The target was a YbgC/FadM family acyl-CoA thioesterase from Alphaproteobacteria.

Target sequence: MPVRIYYEDTDLSGVVYHANYLRFMERGRSEYFRCAGIARLASLDGPEPTAWTLRKVALEYFRPARLDDLVTVRTRCIALTGARMVAEQAIHARGELLVQGQVEACIMTRKSVQRFPARNCGYPKS

Starting binder sequence: SNQLIKEQILLLVIMINQEDLKEEGRKGADDMIKYLKEQGDYEMVKKAKKAIKMTVEEARKLLGLQ

Predicted complex (target, then binder):
């Protein structure tokens, strides 16, 4: 998934402010799920609405993205057990790895969605 | 909820069809099949067992996903 860097994404030095990589990665996950046919929310009006909720993010920053860069966000599911999913994400530009990391998400029921996920990261019980 | 299970099975098939994720995808598939057996959803157990041996597009058709 390509992302053009605009000055609004950068600090005064012209490099991307580190928190904005999380925004680009979230868009990358949304595109990955869309292409795979995975709903981010089951239904808000359904009897048991569910959502994928981010539980953990771990990033490594190697090189900055700069104004006018065209970065590529790559997203890949690397683990799925229970209702726990781990995605590997990387951002490249100019043939170089800029940022990489892993994100962990869980399926949440309606009663868990109001706060951060509890310790019940598993398949819904019937 | 059946839709969400089908989507998770498809993600597992995507992983299984990638050389470096094949073993992790199989592990997740075994876990899903165990869960489905515990729920008594033997129709979905049959679909899952078929799907993990298929290409992504074949599994998508079997699961009735877009």
């Amino acid at each position: 998934m390509p992302v053009r860097i605009y000055y609004e994404d950068t600090d005064l030095s012209g490099v991307v402010y580190h928190a904005n990589y999380l925004r680009f990665m979230e868009r990358g996950r949304s595109e990955y799920f869309r292409c795979a046919g995975i709903a981010r929310l089951a239904s808000l009006d359904g009897p048991e609405p569910t959502a994928w909720t981010l539980r953990k993010v771990a990033l490594e920053y190697f090189r900055p993205a700069r104004l006018d860069d065209l970065v590529t966000v790559r997203t890949r599911c690397i683990a799925l057990t229970g209702a726990r999913m781990v995605a590997e994400q990387a951002i490249h530009a100019r043939g170089e790895l800029l940022v990489q990391g892993q994100v962990e998400a869980c399926i949440m029921t309606r009663k868990s969605v109001q706060r951060f996920p509890a310790r019940n990261c598993g398949y819904p019980k019937s | 909820s059946n839709q969400l299970i089908k989507e998770q099975i498809l993600l597992l098939v995507i992983m299984i069809n990638q050389e470096d994720l094949k073993e992790e995808g199989r592990k997740g598939a075994d876990d899903m099949i165990k869960y489905l057996k515990e729920q008594g959803d033997y129709e979905m157990v049959k679909k899952a067992k078929k799907a993990i041996k298929m290409t992504v597009e074949e599994a998508r058709k079997l699961l009735g996903l877009q």

All structures and binding effects described here were predicted by computation, not measured in the laboratory.

The substitution L4->K, in the binder's first helix, was computed to be unfavorable. Leucine had rested against target I107, whereas lysine lay against target T50, so the exchange probably gave up a useful hydrophobic contact. The starting design remained the parent sequence.

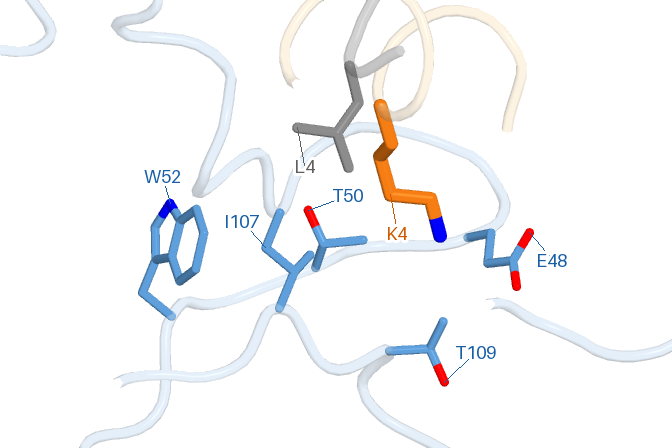
L4->K near target T50 and I107, with the old side chain in gray, the new one in orange and target residues in blue. Only one of the repeated predictions is pictured each time, with dashes for its possible hydrogen bonds; the text goes by what most predictions agree on, which may be fewer bonds.

The mutant combining E7->L and Q18->N was a far poorer predicted binder. In the first helix, E7 had contacted target I38 and hydrogen-bonded to the backbone of A39, while Q18, in the following loop, had hydrogen-bonded to target R76. Leucine cannot form side-chain hydrogen bonds and asparagine has a shorter reach, but the mutant could not be placed reliably, and either change may have been responsible.

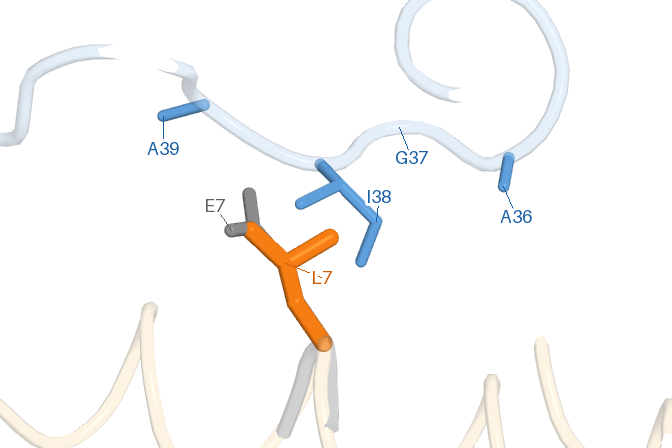
E7->L overlaid on the parent's pose, beside target I38 and A39.

Together, I14->F in the first helix and R60->A in the fourth were predicted to impair binding severely. I14 had only grazed target Y32 and A36, and R60 had grazed target C35 and A36. These faint contacts did not explain the result, and the mutant's position on the target was uncertain.

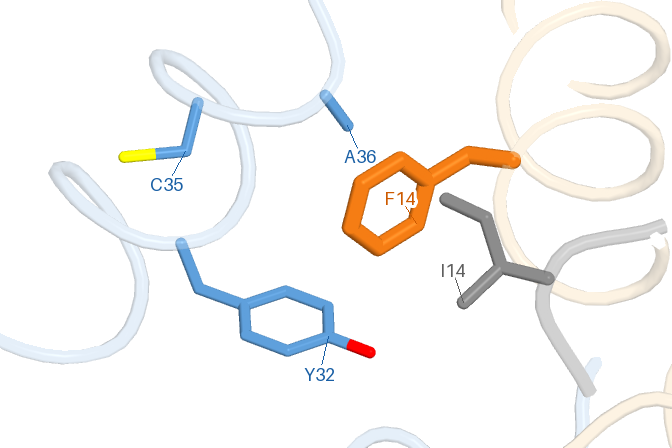
I14->F near target Y32, C35 and A36.

With L21->Q and Q39->E, the design came out far behind in the prediction. Loop residue L21 had lain against target R76 and I78, and Q39, in the second helix, had hydrogen-bonded to target S126. No dependable pose emerged. The loss of a nonpolar side chain at 21 or of an amide donor at 39 could each have contributed.

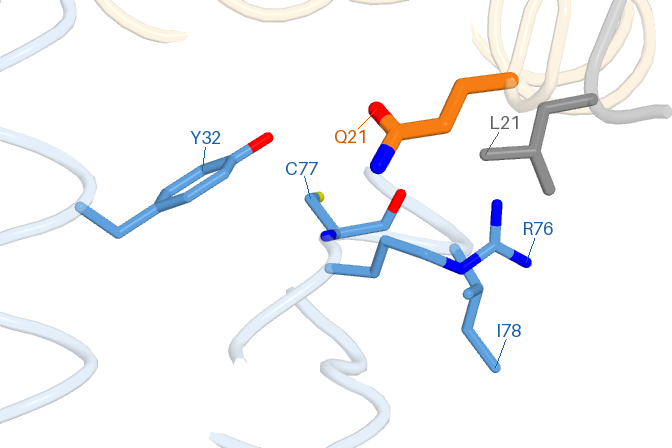
L21->Q beside target R76, C77 and I78.

The pair E7->D and L21->I was predicted to improve binding. The shorter D7 gave up the hydrogen bond to target A39 but kept contact with I38 and added L41. I21 met target R76 and I78 just as leucine had. The contacts changed more at position 7, although the effects could not be separated. Both substitutions entered the parent sequence.

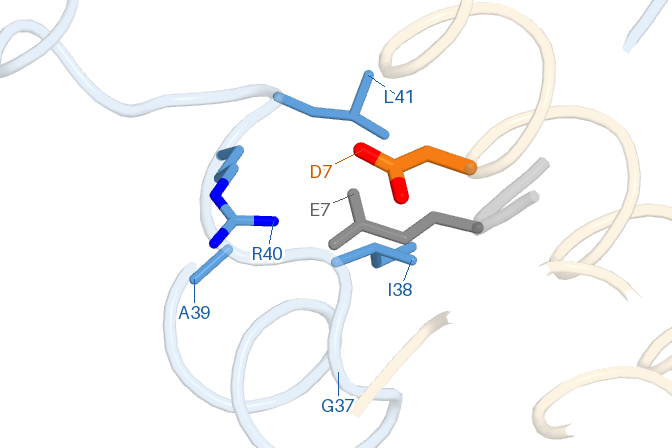
E7->D among target I38, A39, R40 and L41.

Introducing D7->I with Y35->E was expected to hurt. I7 retained target I38 but lost L41. In the second helix, E35 touched target Y123, although Y35 had made no consistent contact in this parent. The binder's N-terminal region gained contacts with target P124 and K125, while binder D31 and R60 lost hydrogen bonds to the backbone of target G82 and A36, respectively. The interface thus appeared to shift, with neither substitution identifiable as the cause.

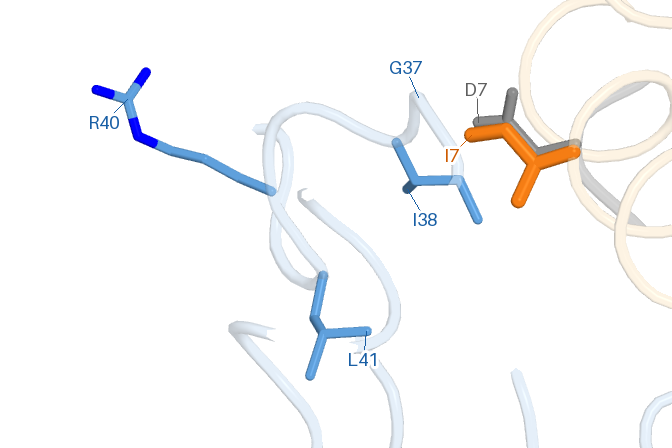
D7->I near target I38, R40 and L41.

The next mutant, carrying L4->K and M15->I, was a better predicted binder. K4 traded leucine's contacts with target L41 and I107 for hydrogen bonds to target T50 and the backbone of E48, which suit a long side chain with an amino group at its tip. I15, late in the first helix, covered the same stretch of target strand as methionine, C77, I78 and A79. Binder Q8 gained contact with target L41, binder L11 exchanged target F33 for C77, and the backbone of binder M32 formed a hydrogen bond to target Y123. Because L4->K alone had been unfavorable earlier, the gain probably depended on the accompanying or intervening substitutions. This mutant became the parent sequence.

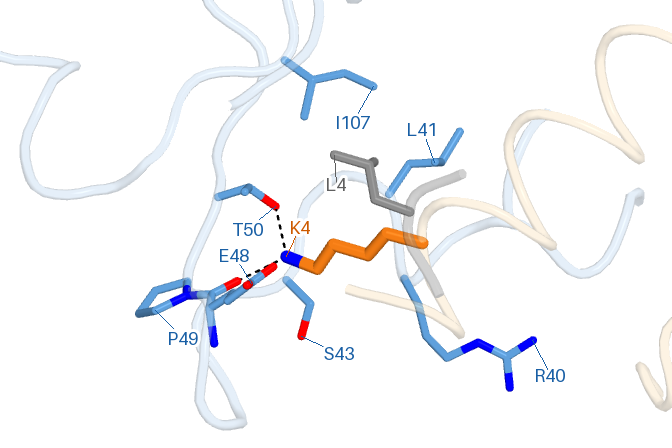
L4->K near target L41, E48, T50 and I107.

The reversion I15->M was computed to be strongly unfavorable, which isolated the value of isoleucine in this background. Methionine still touched target C77, I78 and A79, but binder S1 and K4 lost their hydrogen bonds to target E48, and binder Q8 lost target L41. The compact, branched isoleucine may have seated the whole helix better than the longer, more flexible methionine.

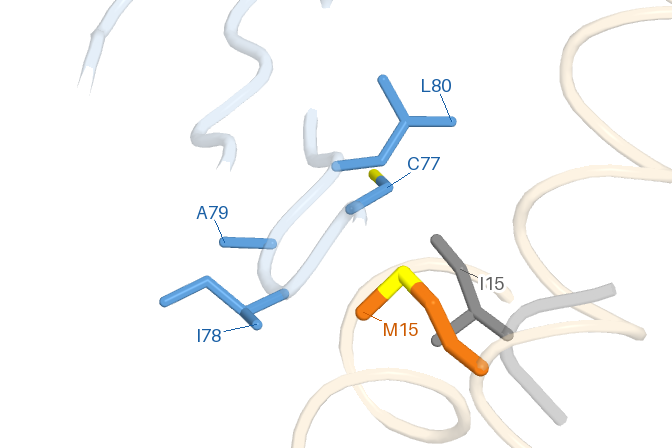
I15->M against target C77, I78, A79 and L80.

At the same position, I15->Y came out far behind in the prediction, with no trustworthy placement on the target. A large aromatic ring was probably too bulky for the space that isoleucine filled against target C77, I78 and A79, consistent with a preference for a compact side chain there.

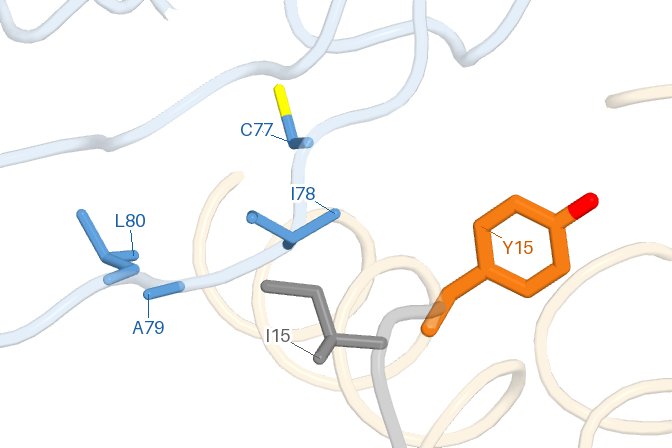
I15->Y overlaid on the parent's pose, beside target C77 to L80.

Combining I15->P with Y35->W was expected to hurt binding greatly. Besides removing isoleucine from the target strand, it replaced a tyrosine that, in this parent, lay against target Y123 and hydrogen-bonded to the backbone of P124. Proline tends to disrupt helices, and tryptophan is larger and lacks the hydroxyl. Either could explain why no reliable complex was obtained.

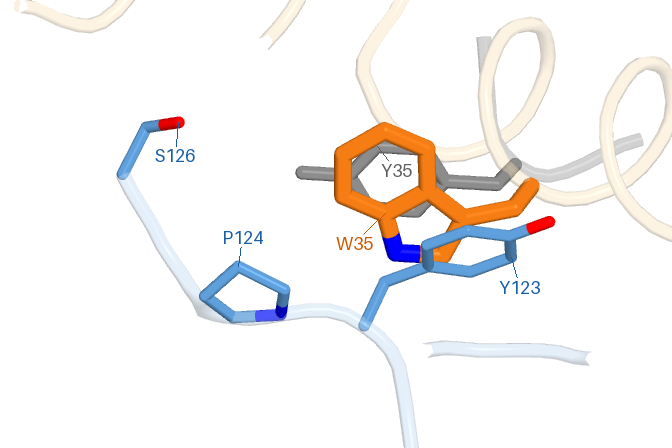
Y35->W overlaid on the parent's pose, near target Y123, P124 and S126.

The single substitution Q18->Y gave a much poorer predicted binder, whose pose was uncertain. Glutamine had both leaned on target R76 and hydrogen-bonded to it. Although tyrosine can pair with arginine, its rigid ring probably could not reproduce the reach and geometry of the flexible amide in this loop.

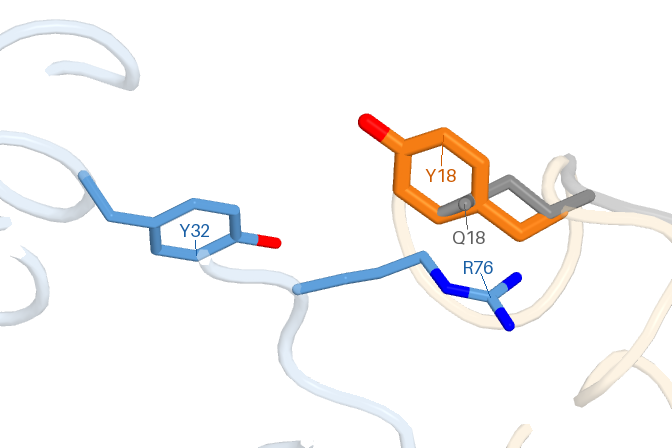
Q18->Y overlaid on the parent's pose, near target Y32 and R76.

In the second helix, E24->Y was predicted to impair binding. Glutamate had rested on target A79, whereas tyrosine only brushed I78 and A79. The added bulk apparently found no surface to fit against.

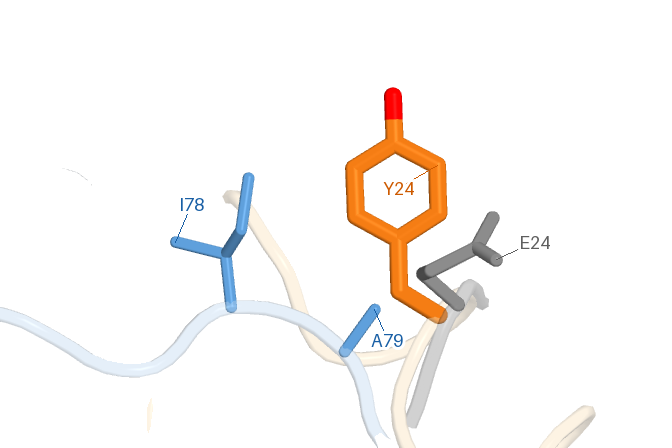
E24->Y beside target I78 and A79.

A mutant bearing I14->F and M32->F fell far behind in the prediction and could not be positioned with confidence. I14 had been marginal to target Y32 and A36, while M32, in the second helix, had lain against target Y123 and accepted or donated a backbone hydrogen bond there. Both mutants containing F14 had now fared very poorly, casting suspicion on it, but it was never tested alone.

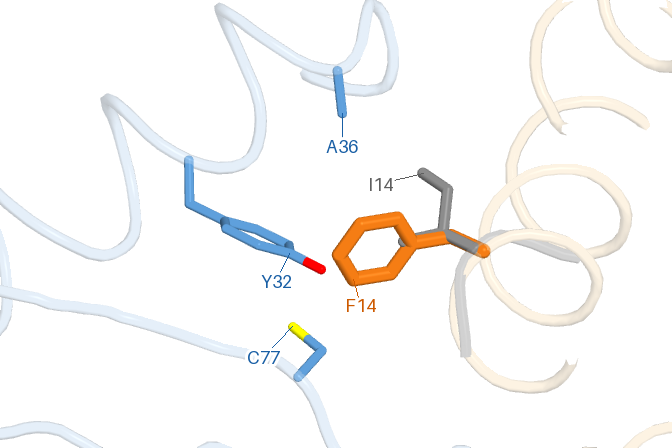
I14->F overlaid on the parent's pose, near target Y32, A36 and C77.

The substitution E24->Q left predicted binding essentially unchanged, and the parent sequence was retained. Like tyrosine, glutamine only skimmed target I78 and A79, and the backbone hydrogen bond from binder M32 to target Y123 disappeared. Neither the charge at 24 nor its contact with A79 seemed essential, so tyrosine's penalty more likely reflected its size or shape.

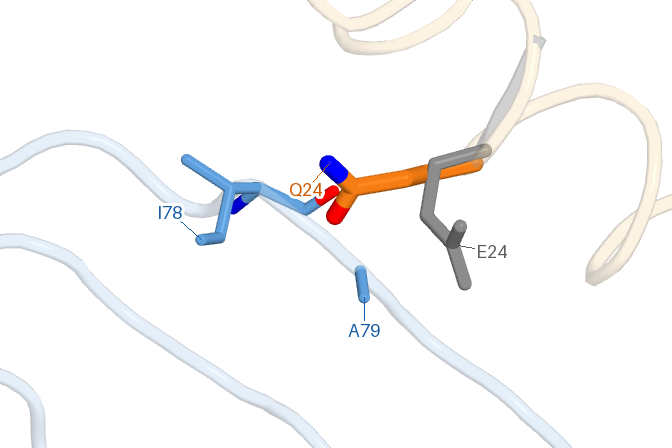
E24->Q beside target I78 and A79.

Making L12->F and I21->W together was computed to be highly unfavorable. L12, in the first helix, had met target L80, and I21 had met target R76 and I78. Larger rings at either site may have crowded this strand, but no credible pose was available to show which.

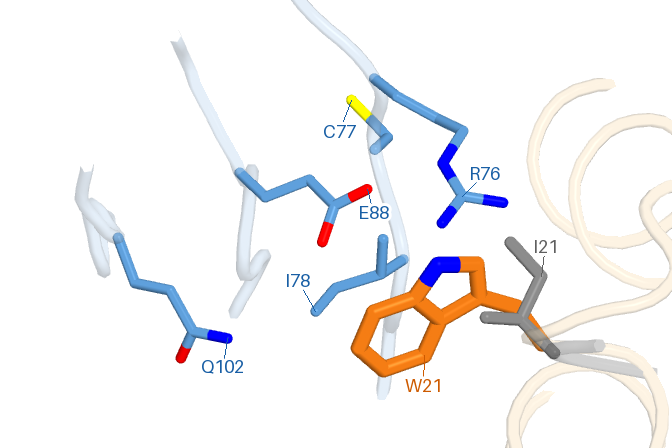
I21->W overlaid on the parent's pose, near target R76, C77 and I78.

Despite preserving side-chain size, D7->N was predicted to impair binding sharply. In this parent, D7 contacted target I38 and L41 and formed a salt bridge with R40, whereas N7 kept only I38. Binder K4 also lost its hydrogen bond to target E48 and binder Q8 lost target L41, although binder L11 regained target F33. The negative charge probably helped anchor the start of the helix at R40.

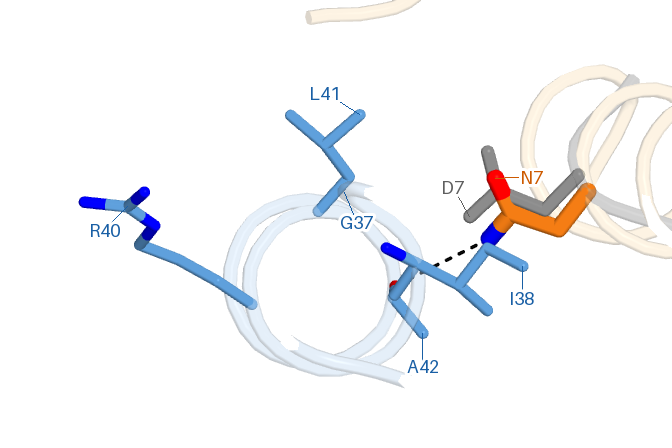
D7->N near target I38, R40 and L41.

The mutant Q8->L came out ahead in the prediction. Glutamine, in the first helix, had touched target L41 and L80. Leucine kept these and also reached W52, Y123 and P124, a largely hydrophobic cluster that presumably suited it better than a polar amide. Binder K4 gained a hydrogen bond to the backbone of target S43, and binder I5 met target P124 and S126. These gains apparently outweighed the loss of binder L11's contact with target L80 and binder M32's hydrogen bond to target Y123. The substitution was carried forward.

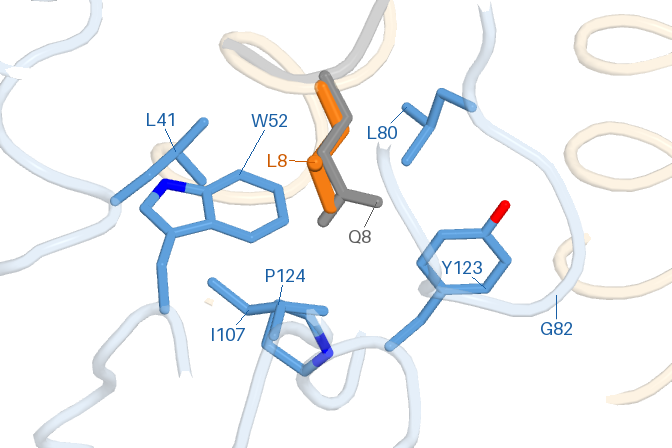
Q8->L among target L41, W52, L80, Y123 and P124.

That mutant was the best design overall. It carried L4->K, E7->D, Q8->L, M15->I and L21->I, had a confidently modelled interface, and was a far better predicted binder than the starting design.

Final binder sequence: SNQKIKDLILLLVIIINQEDIKEEGRKGADDMIKYLKEQGDYEMVKKAKKAIKMTVEEARKLLGLQ

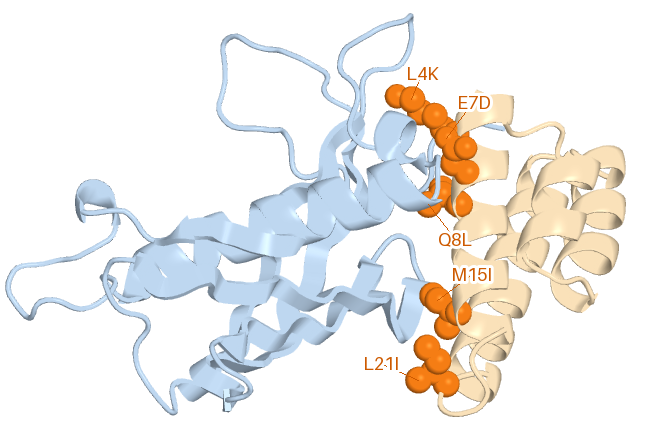
The final complex, with the target in pale blue, the binder in pale orange and side chains that differ from the start as orange spheres.

On this target, the predictions favored a first helix with closely fitting aliphatic side chains: leucine at binder position 8 against target L41, W52, L80, Y123 and P124, and isoleucine at 15 against target C77 to A79, with L11 and L12 between them. They also favored aspartate at 7, opposite target R40, and glutamine at 18, beside target R76, which binder D20 and I21 engaged as well. Lysine at 4 supplied hydrogen bonds around target S43, E48 and T50, but came out ahead only alongside I15. In the second helix, D31, M32 and Y35 gathered around target Y123, though their individual contributions were not isolated, and position 24 accepted either glutamate or glutamine. The predictions disfavored neutralizing D7, restoring methionine at 15, and placing tyrosine at 15, 18 or 24. Aromatic replacements at 12, 14, 21, 32 and 35 were also suspect, although each was tested only in combination.